# A nanobody against a bacterial DUF1311 domain-containing protein

The site on this bacterial DUF1311 domain-containing protein poses a problem of mixed chemistry. Its helices and loops set greasy methionines, leucines and tyrosines among acids and amides, so a binder must cover nonpolar surface without stranding polar groups.

Target: MAIFSCLSLFGQSVSKHPIDVELDRCLQDSSGQSTAGMRECTYAAMDAWDDAMNKTYVELMMALSPASQDSLRQAQRAWLVFRDSQFALNDQVYMNDLNGTMYHVMASYANMDVVKRRAEELRNMMEIVKLK

Starting nanobody: QVQLQESGGGLVQPGGSLRLSCAASGSQLRIIFIGWYRQPPGKQREWVATISHSGVRIYADSVKGRFAISRDNAKNTVYLQMNDLKPEDTAVYYCNAFSADMVSWGQGTQVTVSS

In silico complex, binder last:
Amino acid sequence: MAIFSCLSLFGQSVSKHPIDVELDRCLQDSSGQSTAGMRECTYAAMDAWDDAMNKTYVELMMALSPASQDSLRQAQRAWLVFRDSQFALNDQVYMNDLNGTMYHVMASYANMDVVKRRAEELRNMMEIVKLK
Amino acid sequence: QVQLQESGGGLVQPGGSLRLSCAASGSQLRIIFIGWYRQPPGKQREWVATISHSGVRIYADSVKGRFAISRDNAKNTVYLQMNDLKPEDTAVYYCNAFSADMVSWGQGTQVTVSS
């Protein structure tokens, strides 16, 4: 049993994902010193997470049985509906009722996180499948 | 859950300076942004300044060059140094902590700039 459940089973700490590293670099650049630039950096990170998610989806489809492929396809279609609805909710909450461009940055980060979490979920499944 | 406690507000003459503090306690995991917002009398709360977890600092146009945000990680405290204060800076100043799944506000500290 792992003593440190919030850390990797065999490591002392979890390294940042390259997409997270690039987001931090973008935010530290001179363009990231405005709310517009922070949003741009965040959307670039979201695009990268979307690409990572789609790559893992293809890898899973190649590795899974036909019945499992059907389940993954259905789950991903449902997740896309959820994603769009959650984007709409985040945008309404952070952008339409508040005055200030920092709230718009909060919306973009919340939206990126929806995609990042899905990419991580599919990657975690692929890692288990690889241990066969 | 993070708890935020602001301090350092007060009465100051135009051109003066104040330093606001926002002390954070409780669980601070996953905080992405800590920032300052202000609510002038009879107006909507407006953003002032933000510091990211990686140390990126960003300001509203109305305060650039006059205000500076900073963080002391050892004290879990974020500061707002306010210089060259103007009557229009009069407001209740609020600290905010943002994560993807939670937002926390402090109680506010009054800043009054009056000749």

Every structure and every verdict on binding here comes from computation, not measurement. Numbering is sequential along each chain, without an antibody scheme. Each mutant is compared with the template, the best design so far, and swaps always refer to the nanobody.

## The CDR loops

The starting template has no reliably modelled placement on the target, so its residues have no assignable partners. The first mutant combines p.Leu29Glu and p.Phe33Ile in CDR1 with p.Val56Ser in CDR2. Applied to the template, these swaps are predicted to be binding-neutral. Placement remains uncertain, and they are dropped.

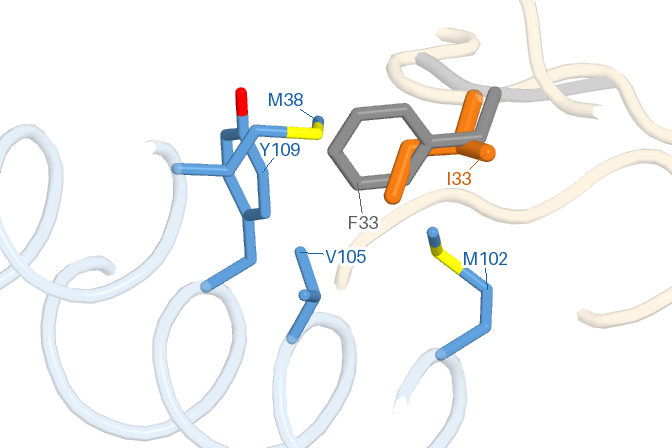
p.Phe33Ile with target Met38, Met102 and Tyr109, showing the old side chain in gray, the new in orange and target residues in blue. These views use one predicted model apiece and draw its polar contacts as dashes; the description keeps to bonds found in a majority of the models.

In CDR3, p.Asn96Gly removes an amide side chain. Predicted call: worse. Glycine may loosen the loop, though no dependable complex supports that inference.

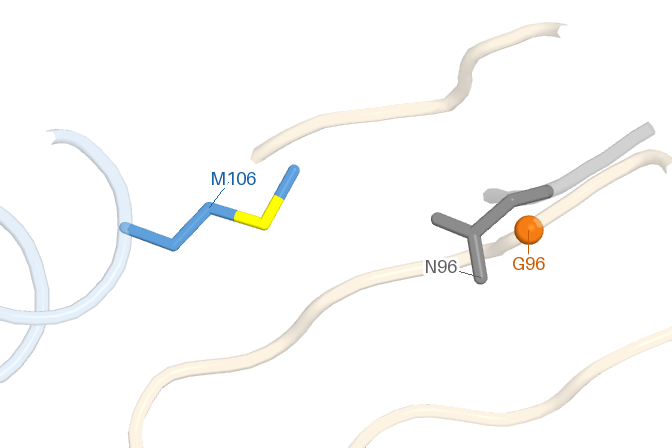
p.Asn96Gly with target Met106.

Next, p.Phe33Leu trades a CDR1 ring for a branched chain, while p.Asn96Gln lengthens the CDR3 amide. With this pair, the binder is expected to end up binding worse. Its position is unresolved, and neither swap can be blamed alone.

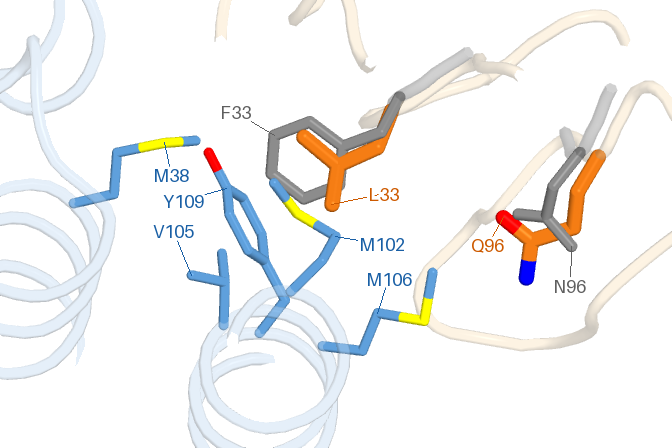
p.Phe33Leu and p.Asn96Gln with target Met38, Met102, Met106 and Tyr109.

The swaps p.Ile32Thr in CDR1 and p.Phe98Asn and p.Val103Ala in CDR3 all reduce nonpolar bulk. The modelled interaction loses strength against the template. Less surface to bury is a plausible cause, but no contacts can be trusted.

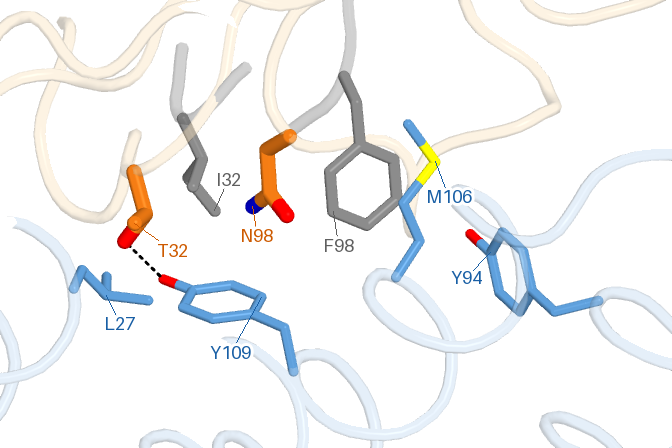
p.Phe98Asn and p.Ile32Thr with target Leu27, Tyr94, Met106 and Tyr109.

Another mutant brings proline and a positive charge into CDR2 through p.Ser54Pro and p.Ile58Arg, alongside p.Phe98Ile in CDR3. Its affinity is estimated to be lower than the template's. It finds no settled orientation, leaving the cause open.

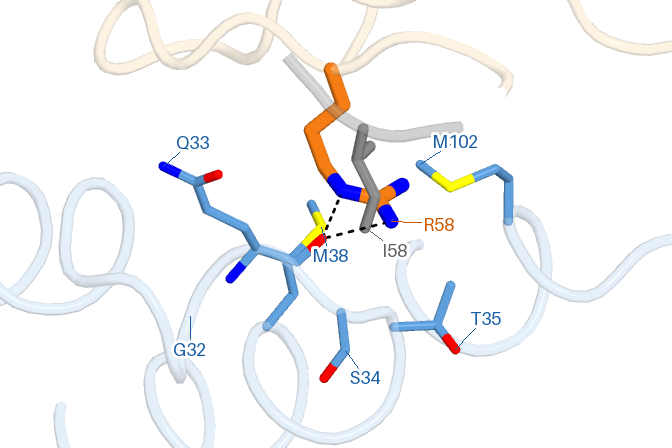
p.Ile58Arg with target Gln33, Ser34, Thr35 and Met38.

The swaps p.Thr50Tyr and p.Val56Met enlarge CDR2 side chains, and p.Asn96Val makes a CDR3 position nonpolar. Applied to the template, they disfavor predicted binding. Placement is still doubtful, although every mutant that replaces Asn96 has now fared worse.

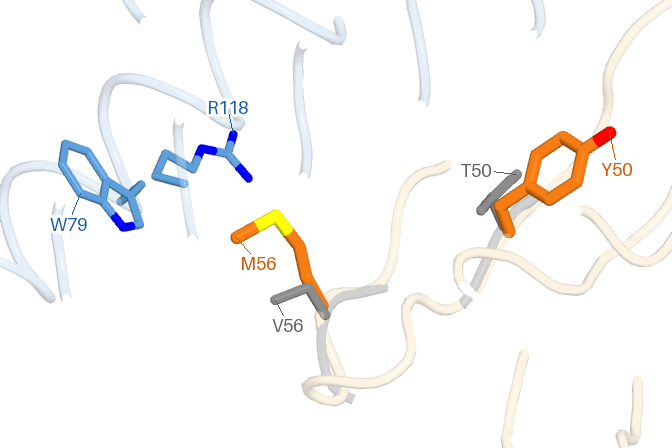
p.Val56Met and p.Thr50Tyr with target Trp79 and Arg118, the old binder overlaid on the new pose.

In CDR2, p.His53Asn exchanges an imidazole for a smaller amide. Computed call: no difference. Both can form hydrogen bonds, but neither has an identifiable partner here, and histidine stays.

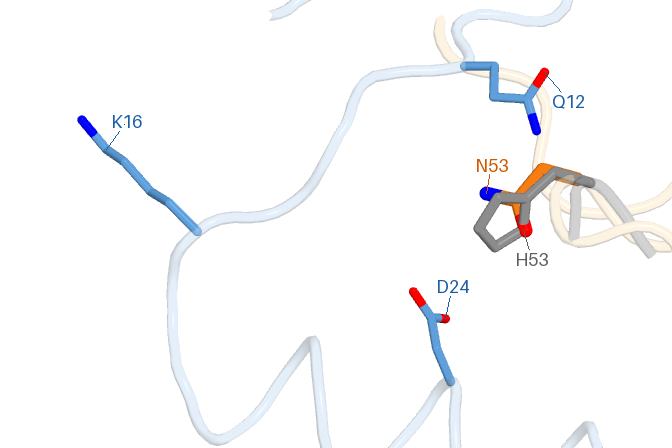
p.His53Asn with target Gln12, Lys16 and Asp24.

The swap p.Ile32Phe adds an aromatic ring to CDR1. In the prediction, the binder ends up binding worse. No credible complex emerges to explain why.

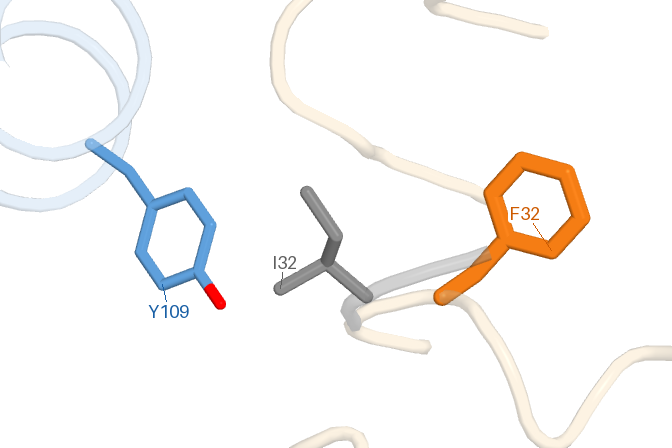
p.Ile32Phe with target Tyr109.

Now p.Thr50Asp and p.Ser54Tyr put an acid and a large ring into CDR2, together with p.Phe98Ile in CDR3. This mutant's computed interaction loses strength against the template. Its placement is ambiguous, and the swaps cannot be separated.

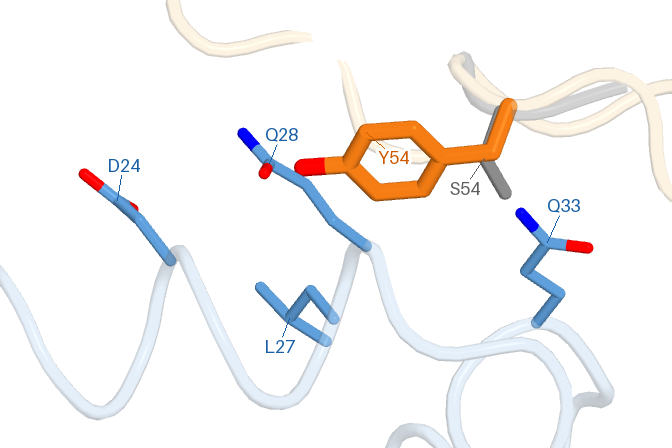
p.Ser54Tyr with target Asp24, Leu27, Gln28 and Gln33, the old binder overlaid on the new pose.

On its own, p.Phe98Glu replaces the CDR3 ring with a carboxylate. Affinity is estimated to fall below the template's. Without trustworthy contacts, either the lost ring or the new charge could be responsible.

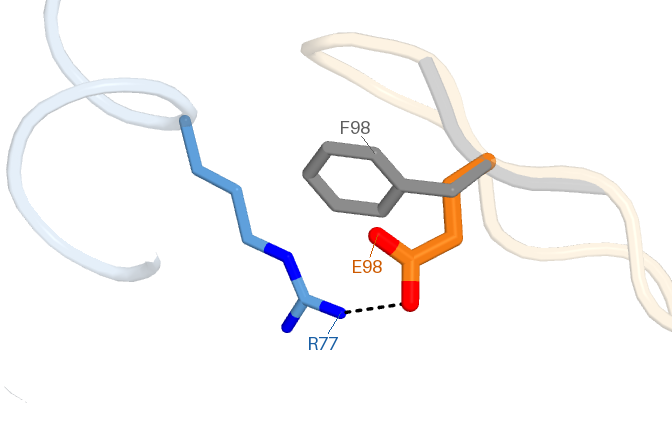
p.Phe98Glu with target Arg77, the old binder overlaid on the new pose.

The pair p.His53Leu in CDR2 and p.Phe98Val in CDR3 turns two rings into aliphatic side chains. Applied to the template, it is predicted to disfavor binding, again without a firm placement. Every mutant lacking Phe98 has lost ground, which suggests the ring matters, although most carry other swaps.

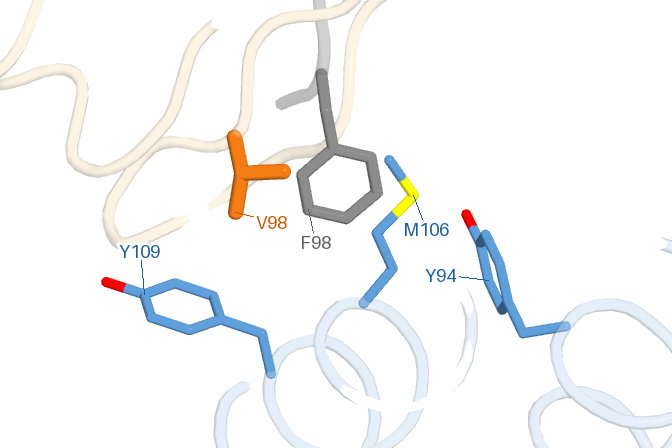
p.Phe98Val with target Tyr94, Met106 and Tyr109.

## CDR2 and neighboring CDR1

Still on the starting template, with no known partners for the old residues, p.Ile32Phe joins p.Ser54Val and p.Val56Thr. Predicted call: better. This mutant has a defined placement and becomes the template. Binder Val54 rests against target Asp24, Leu27 and Gln28, and Thr56 against target Gln33 and Met38, while Phe32 makes no consistent contact. Because p.Ile32Phe alone fared worse, the CDR2 pair probably helps, perhaps by matching small branched side chains to this partly polar patch. Neither member is isolated.

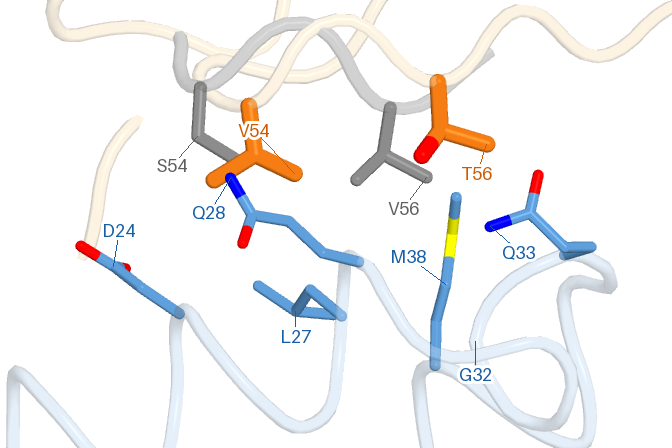
p.Val56Thr and p.Ser54Val with target Asp24, Leu27, Gln28, Gln33 and Met38.

The swap p.Phe33Met replaces a CDR1 ring that lies against target Met38 and Tyr109. The binder is expected to bind about as well as before. Met33 keeps only Tyr109, while binder Ile58 gains target Gln33 and Met38 and loses Thr35. That rearrangement may compensate for the missing ring. Phe33 stays.

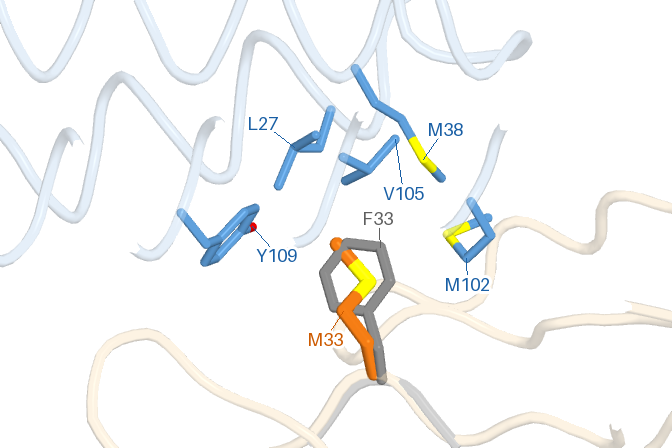
p.Phe33Met with target Leu27, Met38, Met102 and Tyr109.

Next come p.Thr56Trp, at a residue touching target Gln33 and Met38, and p.Ser99Asp, at a CDR3 residue grazing target Tyr109. The modelled interaction loses a great deal of strength against the template, and the defined placement disappears. Tryptophan may be too bulky, or aspartate may be unwelcome near a helix carrying target Asp113.

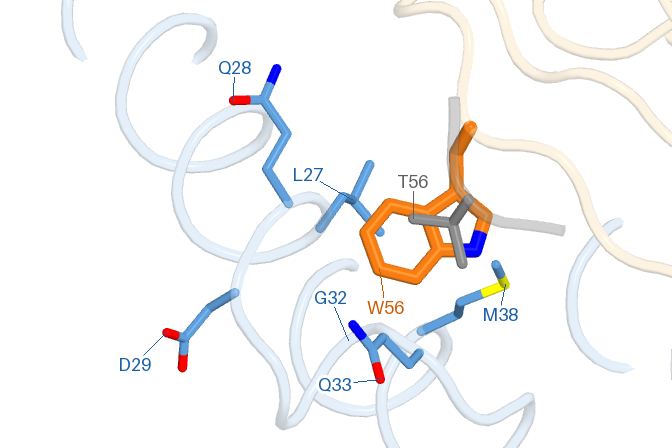
p.Thr56Trp with target Leu27, Gln28, Gln33 and Met38.

## The far end of CDR2

Binder Ile58 leans on target Ser34 and Thr35, and p.Ile58Val shortens it by one carbon. Affinity is estimated to be far higher than the template's, and the swap is carried forward. Val58 retains both partners and adds target Met38. The shorter branch probably lets CDR2 sit more snugly while keeping a nonpolar face.

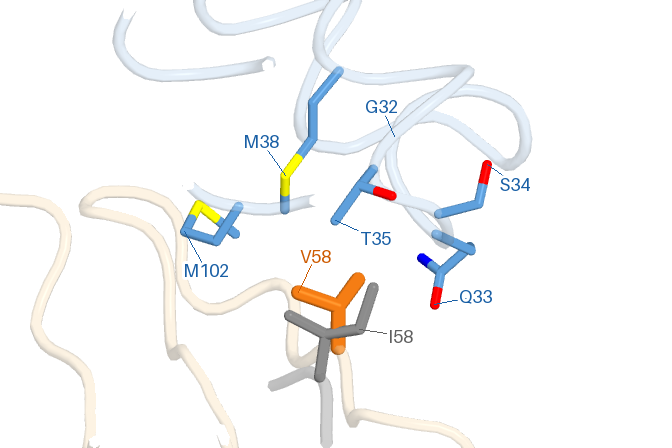
p.Ile58Val with target Ser34, Thr35 and Met38.

At the same position, p.Val58Ser puts a small hydroxyl side chain where valine meets target Ser34, Thr35 and Met38. Applied to the template, it strongly disfavors predicted binding, and no reliable placement survives. Smallness alone seems insufficient: the site appears to need valine's nonpolar branch.

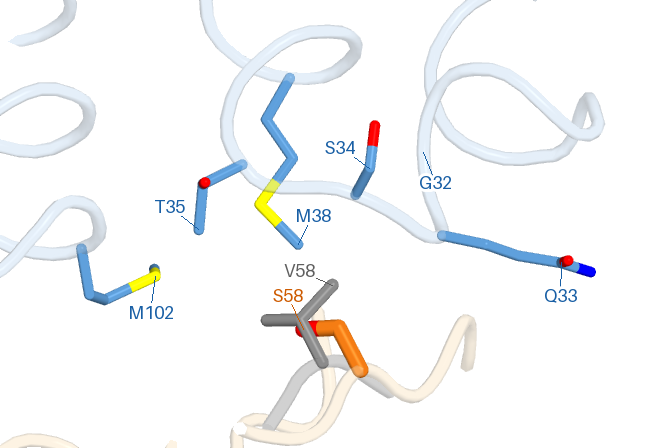
p.Val58Ser with target Ser34, Thr35 and Met38.

## CDR1 and CDR3 along the helices

This mutant combines p.Phe33Gly, p.Ser52Thr and p.Asp101Ser. In the template, Phe33 contacts target Leu27, Met38 and Tyr109, CDR2's Ser52 brushes target Met38, and CDR3's Asp101 has no regular partner. Computed call: far worse. The complex is no longer well defined. Unlike methionine, glycine leaves nothing to fill the space at position 33, a likely cause, though the other swaps may contribute.

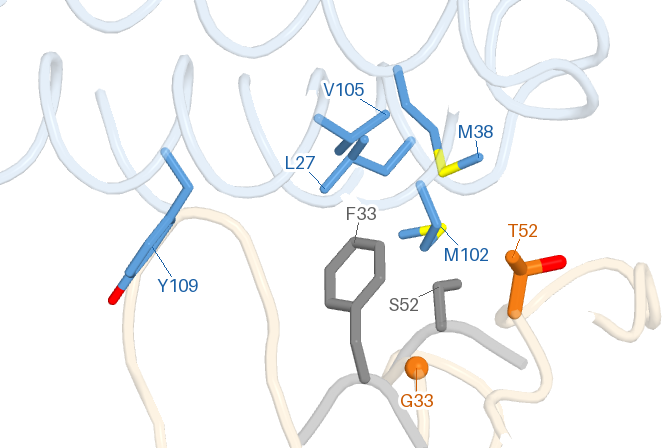
p.Phe33Gly and p.Ser52Thr with target Leu27, Met38, Met102 and Tyr109.

The swap p.Arg30Asp reverses a CDR1 charge with no lasting target contact, and p.Ala100Ser adds a hydroxyl where CDR3 touches target Asp113. With both, the binder is predicted to end up binding better, and the mutant becomes the template. Ser100 hydrogen-bonds to Asp113, while Asp30 remains unengaged. Giving the carboxylate a donor is the likelier explanation, but a contribution from the charge reversal cannot be excluded.

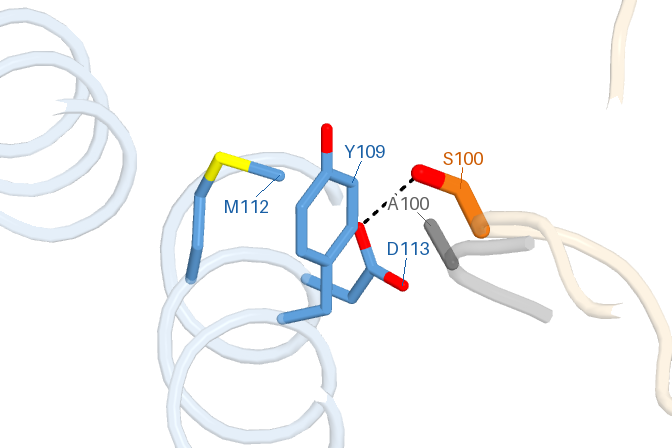
p.Ala100Ser with target Tyr109, Met112 and Asp113.

## The whole interface

The best design carries p.Arg30Asp, p.Ile32Phe, p.Ser54Val, p.Val56Thr, p.Ile58Val and p.Ala100Ser. Its predicted binding is far better than the starting nanobody's, and its modelled interface is moderately confident.

Final nanobody: QVQLQESGGGLVQPGGSLRLSCAASGSQLDIFFIGWYRQPPGKQREWVATISHVGTRVYADSVKGRFAISRDNAKNTVYLQMNDLKPEDTAVYYCNAFSSDMVSWGQGTQVTVSS

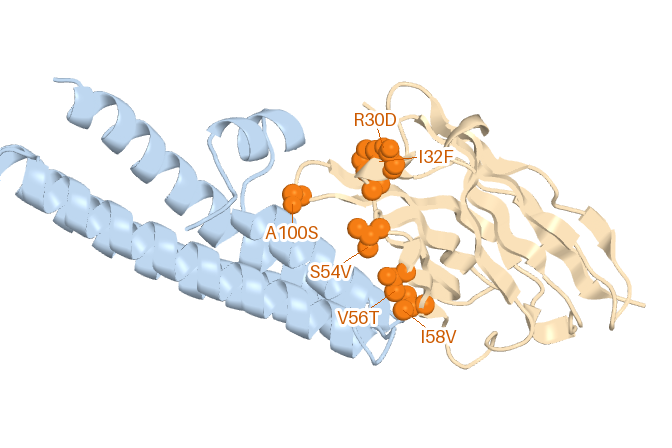
The final complex, with the target pale blue, the binder pale orange and side chains that differ from the start as orange spheres.

The predictions favor a nonpolar center. Binder Phe33 covers target Met38 and Tyr109, and binder Phe98 covers target Met102, Met106 and Tyr109. Methionine is tolerated at position 33, whereas no mutant replacing Phe98 keeps pace. Binder Thr50 also meets target Met102.

In CDR2 they favor compact branched side chains: Val54 against target Asp24, Leu27 and Gln28; Thr56 beside target Gln33 and hydrogen-bonded to the Leu27 backbone; and Val58 against target Ser34, Thr35 and Met38. Position 58 is the clearest case, with valine far ahead of both isoleucine and serine.

Hydrogen bonds border this center, from binder His53 to target Asp24 and binder Ser100 to target Asp113. The framework contributes too, though it is never varied. Its Gln44 bonds to the backbone of target Asp97, Glu46 to target Asn99, and Tyr37 lies against target Tyr103. Binder Trp47 contacts target Thr35, Gly100 and Met102 and shares a backbone hydrogen bond with Asn99.

The predictions argue against serine at binder position 58, glutamate at 98 and glycine at 96. Less certainly, because these come in combinations, they discourage glycine at 33, tryptophan at 56 and aspartate at 99. Overall they favor nonpolar side chains fitted closely to the target's methionines, with hydrogen-bond donors facing its acids.